# Mutating a nanobody against a Lactococcus nucleotidyltransferase domain protein

The target is a polymerase beta nucleotidyltransferase domain-containing protein from Lactococcus.

Target sequence: MTVLTVGEIKEKIKPIIEKYGLKEVYLFGSYARGEADENSDVDLAFDYESSMIRGILGQIKLKTELESVLSLPVDLLTLDRVYENGRLENRLVKSFERDRVELVAR

Starting nanobody, numbered sequentially: QVQLQESGGGLVQAGGSLRLSCAASGSFDNVVYVDWDRQAPGKQRELVATITNSGKTAYADSVKGRFTISRDNAKNTVYLQMNSLKPEDTAVYYCNALFLVAPAVLEDYWGQGTQVTVSS

A model of the two together, with the target as the first chain:
Amino acid sequence: MTVLTVGEIKEKIKPIIEKYGLKEVYLFGSYARGEADENSDVDLAFDYESSMIRGILGQIKLKTELESVLSLPVDLLTLDRVYENGRLENRLVKSFERDRVELVAR
Amino acid sequence: QVQLQESGGGLVQAGGSLRLSCAASGSFDNVVYVDWDRQAPGKQRELVATITNSGKTAYADSVKGRFTISRDNAKNTVYLQMNSLKPEDTAVYYCNALFLVAPAVLEDYWGQGTQVTVSS
């Protein structure tokens, strides 16, 4: 079984959070709802503006690092992308706000 | 301990081409990604291109369409093909590889750099 707990995800990604100065990282989707199965992606969103990540290059590298430490597929979004003023994206915002789990330890 | 060595730099006229190589002393079996970065005098280091363990590539906007990153069949060398070179591409080019060295443990390795000079 390759389904991680929220606690396991949090611990595995902690060094990456520190490396890139990620101030806000949220788990959402099936993992956040406790509904993940072995086919589920890990859905993560992060605050791009406050991070050291820049551009599509930085985001691809971050995604690849996260996938490597978790040994699972990751869907990675910026918070700006989650909250964009899109007409059809309101569904994403509602589910994100309902389900999200903060992964950055205070 | 993996060692990275860049080669292929030099002096070239604007519009010309160079191919940089990044040779590893060991296997890329546990590589996460390999990058090419560059740093011009008085400038911040800039990420230029990356190739991931799955072979996905991505490029900085300033080089997109002109540069191609690739990995050879031997799996121990990564290339940067640089076409349509411009004076603003003048920099020291560095290879960086990130490895998964233990479960959930990542480690960087850097080469020493190779100079690329593009004359007008």
């Amino acid at each position: 079984m390759t389904v991680l707990t929220v606690g396991e995800i949090k611990e595995k990604i902690k060094p990456i959070i520190e490396k890139y100065g990620l101030k806000e990282v949220y788990l959402f989707g099936s993992y956040a709802r406790g509904e993940a199965d072995e086919n589920s992606d890990v859905d993560l969103a992060f605050d791009y503006e406050s991070s050291m990540i820049r551009g599509i290059l930085g985001q691809i590298k971050l995604k690849t690092e996260l996938e490597s430490v978790l040994s699972l597929p990751v869907d990675l979004l910026t918070l700006d992308r989650v909250y964009e003023n899109g007409r059809l994206e309101n569904r994403l915002v509602k589910s994100f706000e309902r389900d999200r789990v903060e992964l950055v330890a205070r | 301990q993996v060692q990275l060595q860049e080669s292929g730099g030099g002096l070239v006229q604007a519009g010309g081409s160079l191919r940089l190589s990044c040779a590893a002393s060991g296997s890329f079996d546990n590589v996460v990604y390999v990058d090419w970065d560059r740093q011009a005098p008085g400038k911040q280091r800039e990420l230029v291109a990356t190739i991931t363990n799955s072979g996905k590539t991505a490029y900085a906007d300033s080089v997109k369409g002109r540069f191609t990153i690739s990995r050879d069949n031997a799996k121990n060398t990564v290339y940067l093909q640089m076409n349509s070179l411009k004076p603003e591409d003048t920099a020291v080019y560095y290879c960086n590889a990130l490895f998964l060295v233990a479960p959930a443990v990542l480690e960087d390795y850097w080469g020493q750099g190779t100079q690329v000079t593009v004359s007008s």

All structures and binding effects here are computed predictions, with no experimental measurements behind them.

## p.Leu100Tyr

The calculation strongly disfavors p.Leu100Tyr. The binder's Leu100, in CDR3, only grazes target Ser68, yet the mutant cannot be placed reliably. A bulky ring may not suit this loop, though so faint a contact explains little.

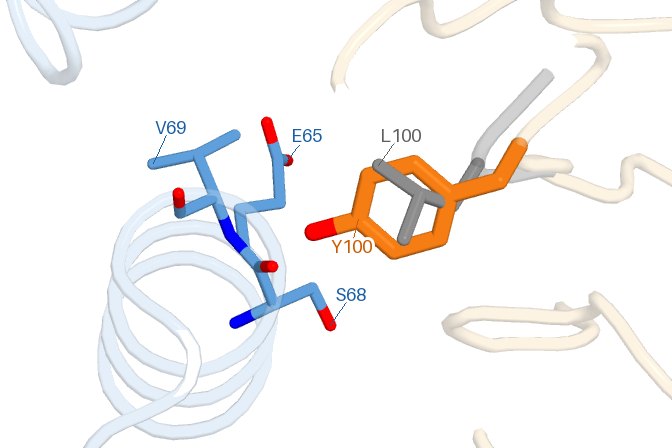
p.Leu100Tyr overlaid on the earlier pose near Glu65, Ser68 and Val69, with the old side chain gray, the new one orange and target residues blue. The close-ups each come from a single predicted structure, whose polar contacts are dashed; the text follows the consensus of the predictions, so the two can differ.

## p.Tyr33Trp + p.Ala58Tyr + p.Tyr59Ile

This mutant ranks far worse, and its binding mode is uncertain. In the template, CDR1's Tyr33 hydrogen-bonds to target Tyr20 and Glu65, while CDR2's Ala58 and, faintly, Tyr59 meet target Leu57. Losing the Tyr33 hydroxyl or crowding position 58 could be responsible.

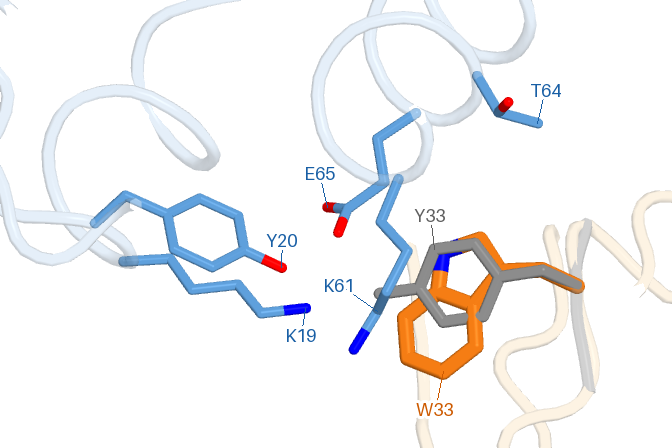
p.Tyr33Trp overlaid on the earlier pose, by target Tyr20, Lys61 and Glu65.

## p.Asp35Val + p.Ala58Ile + p.Leu106Phe

Predicted affinity falls sharply, and no dependable complex emerges. Valine cannot reproduce the salt bridge from CDR1's Asp35 to target Lys61. The other mutations enlarge side chains already touching the target: Ala58 at Leu57, and CDR3's Leu106 at Ile16, Glu65 and Val69.

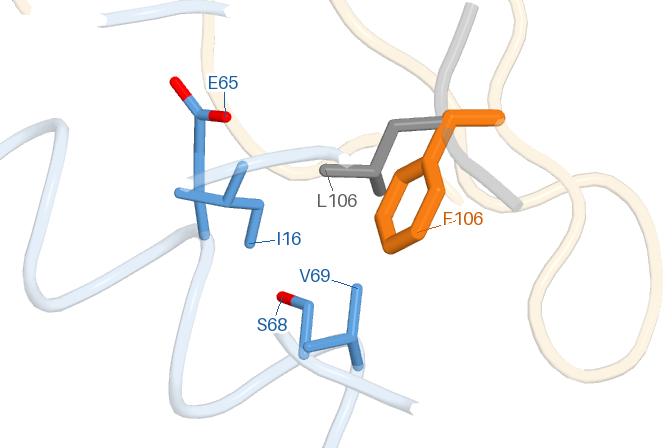
p.Leu106Phe overlaid on the earlier pose, by target Ile16, Glu65 and Val69.

## p.Lys56Leu

The p.Lys56Leu mutant outperforms in silico and becomes the template. Both side chains at this CDR2 position rest against target Ile60. Leucine plausibly suits that hydrophobic neighbor better, and it removes a positive charge from the region around target Lys61.

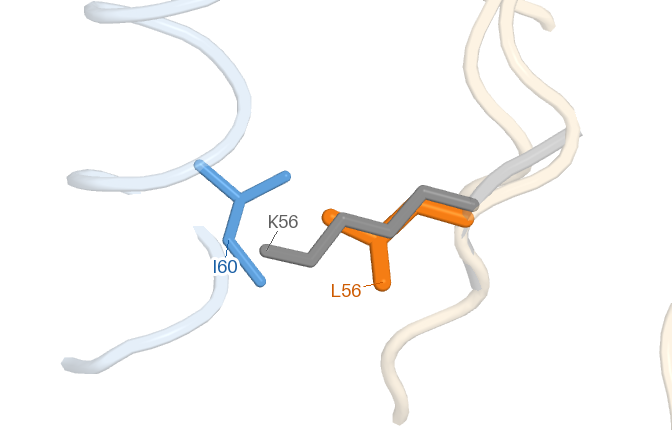
p.Lys56Leu beside target Ile60.

## p.Thr50Ile + p.Leu56Asn + p.Tyr59Ala

These mutations are expected to enhance affinity, and all three enter the template. In CDR2, Thr50 touched target Lys61, whereas Ile50 also reaches Ile60. Asn56 lets go of Ile60, and Ala59 brushes target Leu57 as tyrosine did.

Elsewhere, binder Tyr33 gains contact with target Thr64, Ala58 eases away from Leu57, and Asp35 loses its packing against Lys61 but keeps the salt bridge. Ile50 may be taking over the hydrophobic job of Leu56, although its contribution is not isolated.

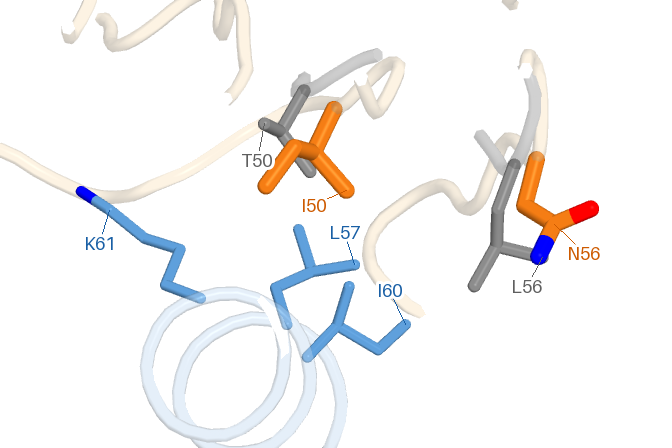
p.Thr50Ile and p.Leu56Asn with target Leu57, Ile60 and Lys61.

## p.Ala58Ile + p.Leu100Ser + p.Ala104Leu

The calculation heavily disfavors this combination and gives no trustworthy placement. In the template, Ala58 and Leu100 only skim the target, while CDR3's Ala104 sits against target Val69. Enlarging the alanines may cause crowding, or serine may alter the loop.

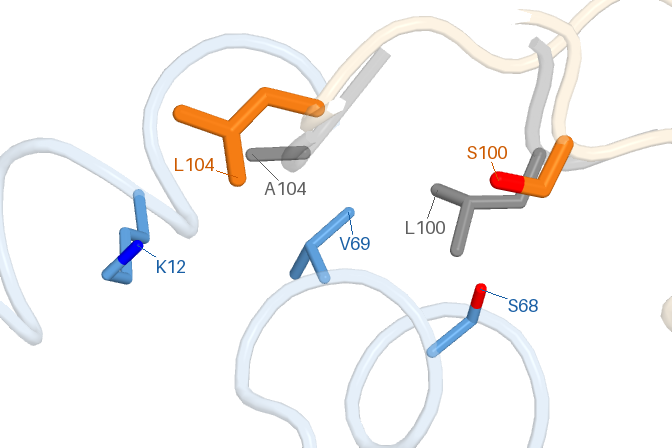
p.Ala104Leu and p.Leu100Ser near target Lys12, Ser68 and Val69.

## p.Ile50Lys

With p.Ile50Lys alone, predicted affinity drops steeply and the pose becomes unreliable. Binder Ile50 lies against target Ile60 and Lys61. A lysine here would put positive charge beside both a hydrophobic side chain and a like charge, a likely mismatch.

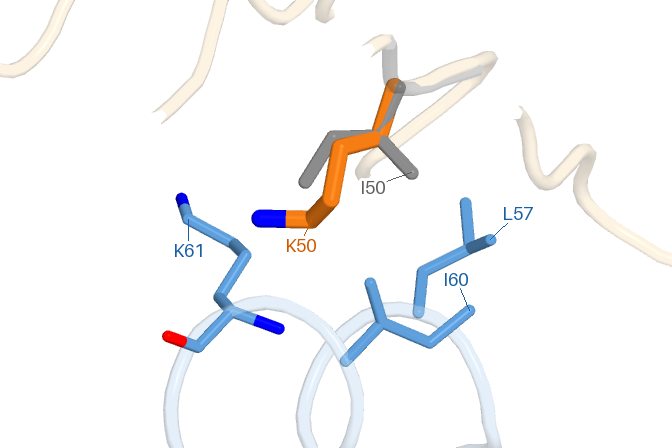
p.Ile50Lys overlaid on the earlier pose, by target Leu57, Ile60 and Lys61.

## p.Val32Thr + p.Tyr33Arg + p.Ile50Phe

This mutant ranks much worse, with no well-defined complex. The template's Val32, in CDR1, contacts target Thr64 and Ser68, and Tyr33 spans Lys61, Thr64 and Glu65. Arginine could pair with Glu65 but might repel Lys61, and phenylalanine may be too bulky to replace Ile50.

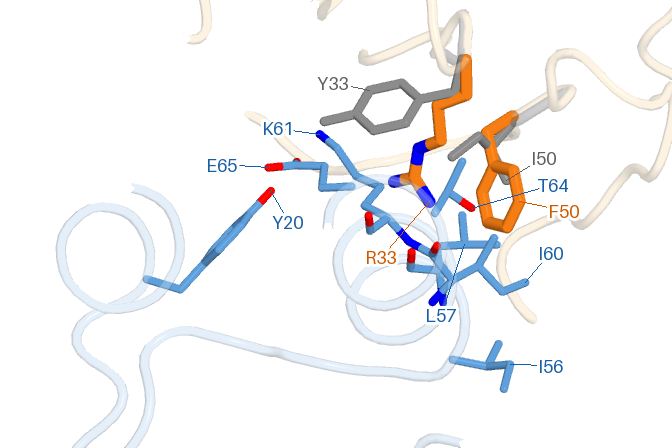
p.Tyr33Arg and p.Ile50Phe overlaid on the earlier pose, by target Ile60, Lys61 and Glu65.

## p.Val32Ala + p.Asp35Glu + p.Leu98Phe

These changes are expected to reduce affinity greatly. Binder Glu35 preserves the salt bridge to target Lys61, but Ala32 hardly reaches Thr64 and Ser68. In CDR3, Leu98 lay against target Glu65, whereas Phe98 only brushes it and Lys19. Binder Leu106 also loses Ile16, suggesting a generally looser fit.

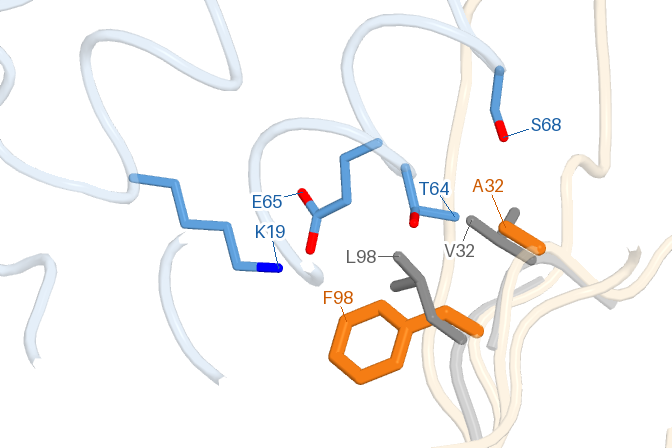
p.Val32Ala and p.Leu98Phe with target Lys19, Thr64, Glu65 and Ser68.

## p.Tyr33Leu + p.Ile50Phe + p.Leu106Phe

The trio underperforms badly in silico. Binder Leu33 covers the same target residues as tyrosine but cannot hydrogen-bond to Glu65. Phe50 adds target Leu57, while Phe106 trades Ile16 and Glu65 for Ser68. Binder Val32 and Thr52 lose Thr64, and Ala104 loses Val69, so the new rings may be displacing their neighbors.

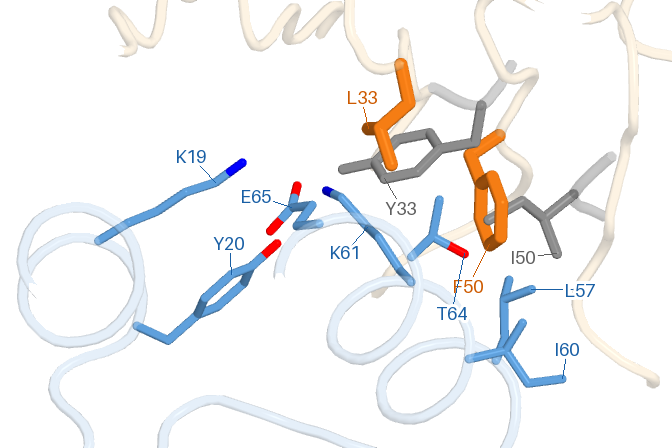
p.Tyr33Leu and p.Ile50Phe with target Leu57, Ile60, Lys61 and Glu65.

## p.Ala58Ile + p.Leu100Thr + p.Ala104Phe

Predicted affinity falls a long way. Binder Ile58 settles against target Leu57 and Ile60, Phe104 reaches Lys12 as well as Val69, and Asn96 gains a hydrogen bond to Lys61. However, Thr100 makes no lasting contact, Ile50 loses target Ile60, and Leu106 loses Ile16 and Val69. The new contacts apparently come at the expense of more useful ones.

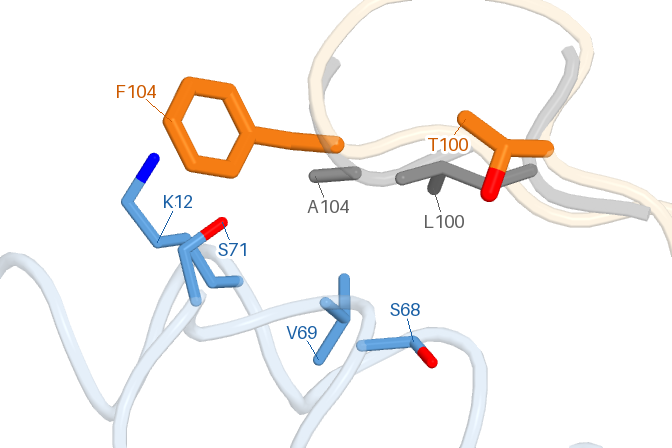
p.Ala104Phe and p.Leu100Thr near target Lys12, Ser68 and Val69.

## p.Val31Leu + p.Ile50Thr + p.Ala59Tyr

This partial reversion ranks worse. Binder position 31, in CDR1, stays off the target, and position 59 still only grazes Leu57. Thr50 touches target Leu57 and Lys61 but gives up Ile60, and Ala104 loses Val69. Added contacts from binder Val32, Asp35 and Ala58 do not make up the difference. This supports a role for Ile50 without proving it.

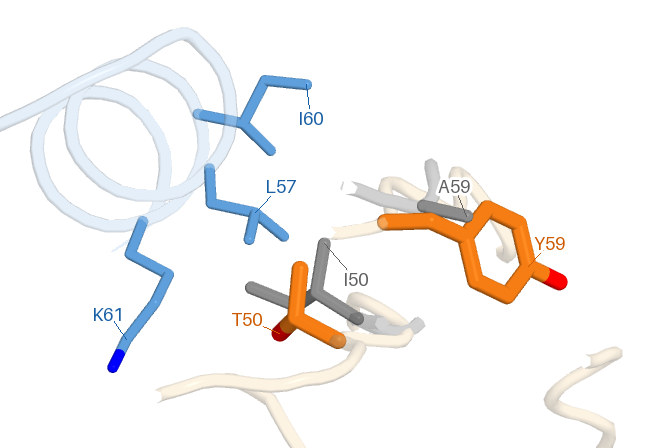
p.Ile50Thr and p.Ala59Tyr with target Leu57, Ile60 and Lys61.

## p.Leu106Arg

On its own, p.Leu106Arg is strongly disfavored by the calculation. Arginine hydrogen-bonds to target Ser68, including its backbone, and keeps Val69, but abandons Ile16 and Glu65. Binder Asn96 gains a hydrogen bond to target Lys61, while Tyr33 loses its bond to Glu65 and Ala104 leaves Val69. Exposed hydrogen bonds seem a poor exchange for leucine's hydrophobic fit.

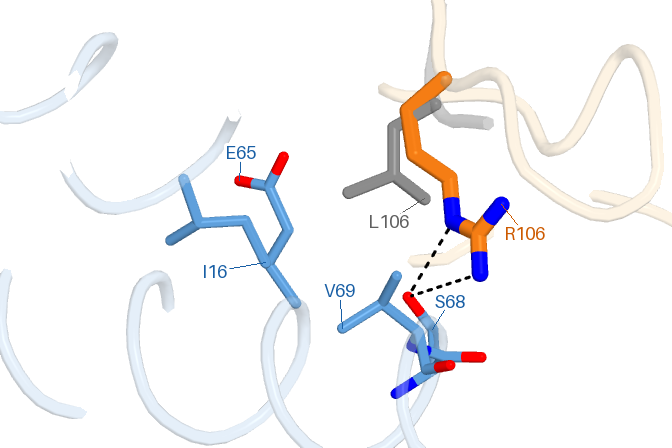
p.Leu106Arg with target Ile16, Glu65, Ser68 and Val69.

## p.Tyr33His + p.Asp35Glu + p.Leu98Phe

This mutant underperforms in silico. Binder His33 retains tyrosine's contacts, including the hydrogen bond to target Glu65, and Glu35 still pairs with Lys61. Phe98 extends to target Lys19 and Lys61, and Val32 picks up Glu65. The contacts do not explain the decline.

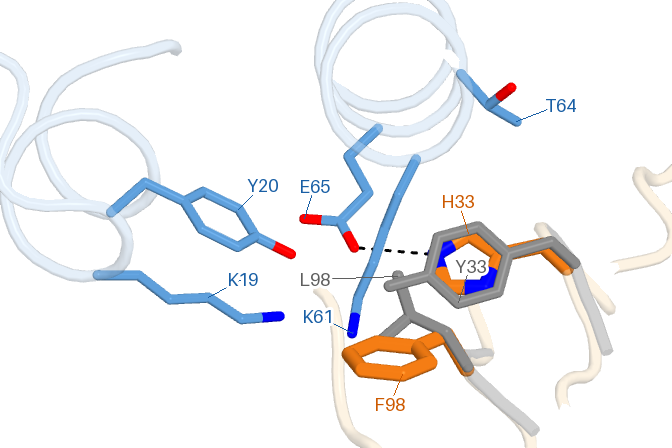
p.Tyr33His and p.Leu98Phe with target Lys19, Lys61 and Glu65.

## p.Leu98Phe

By itself, p.Leu98Phe is expected to reduce affinity substantially. The ring still meets target Glu65, but binder Leu106 loses that residue and Ala104 loses Val69, suggesting that the bulk disturbs CDR3. The penalty is milder alongside His33 and Glu35, so context appears to matter.

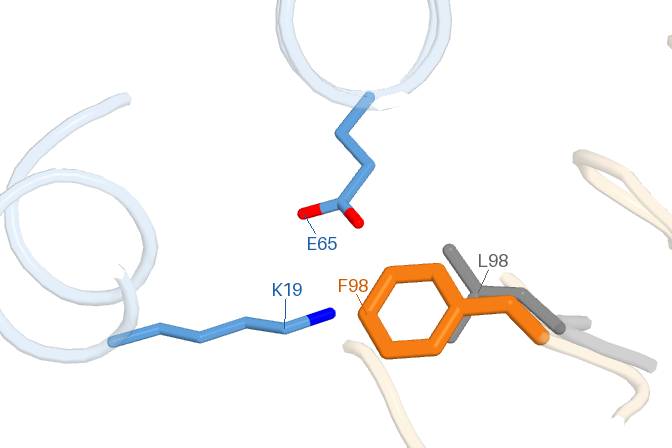
p.Leu98Phe with target Lys19 and Glu65.

## p.Val32Asp + p.Ile50Leu + p.Thr52Pro

This combination ranks far worse and yields no credible pose. Aspartate puts negative charge near target Glu65, where Val32 contacted Thr64 and Ser68. Leucine reshapes the side chain facing target Ile60, and proline may distort CDR2 where Thr52 met Thr64. Their effects cannot be separated.

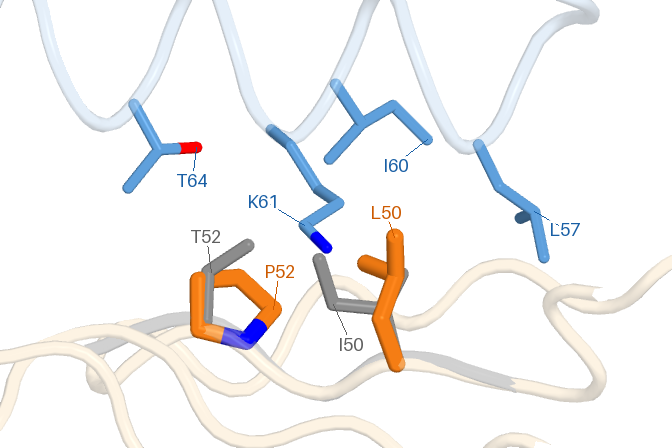
p.Ile50Leu and p.Thr52Pro overlaid on the earlier pose, by target Ile60, Lys61 and Thr64.

## The resulting design and what the target wants

The best design carries p.Thr50Ile + p.Lys56Asn + p.Tyr59Ala. It ranks far better than the start in silico, with a confidently modelled interface.

Final sequence: QVQLQESGGGLVQAGGSLRLSCAASGSFDNVVYVDWDRQAPGKQRELVAIITNSGNTAAADSVKGRFTISRDNAKNTVYLQMNSLKPEDTAVYYCNALFLVAPAVLEDYWGQGTQVTVSS

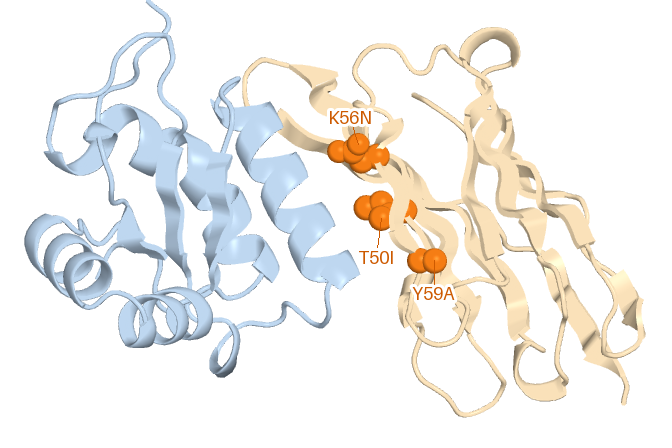
The final complex, target pale blue and binder pale orange, with side chains that differ from the start as orange spheres.

The predictions favor compact hydrophobic side chains against this helical surface: binder Ile50 at target Ile60 and Lys61, Leu98 at Glu65, and Leu106 at Ile16, Glu65 and Val69. Supporting contacts come from Val32 and Thr52 at target Thr64, framework Leu47 at Leu57, and Ala104 at Val69.

The favored polar anchors are binder Tyr33, hydrogen-bonding to target Glu65, and the acidic Asp35 and Asp108, which form salt bridges with Lys61 and Lys19 respectively.

The calculations argue against positive charge at binder positions 50 and 106, and against aromatic replacements at 98 and 100. Enlarging Ala58 or Ala104 also fares poorly, though only combinations test this. Extra contacts are not enough, and the models favor keeping the existing hydrophobic fit intact.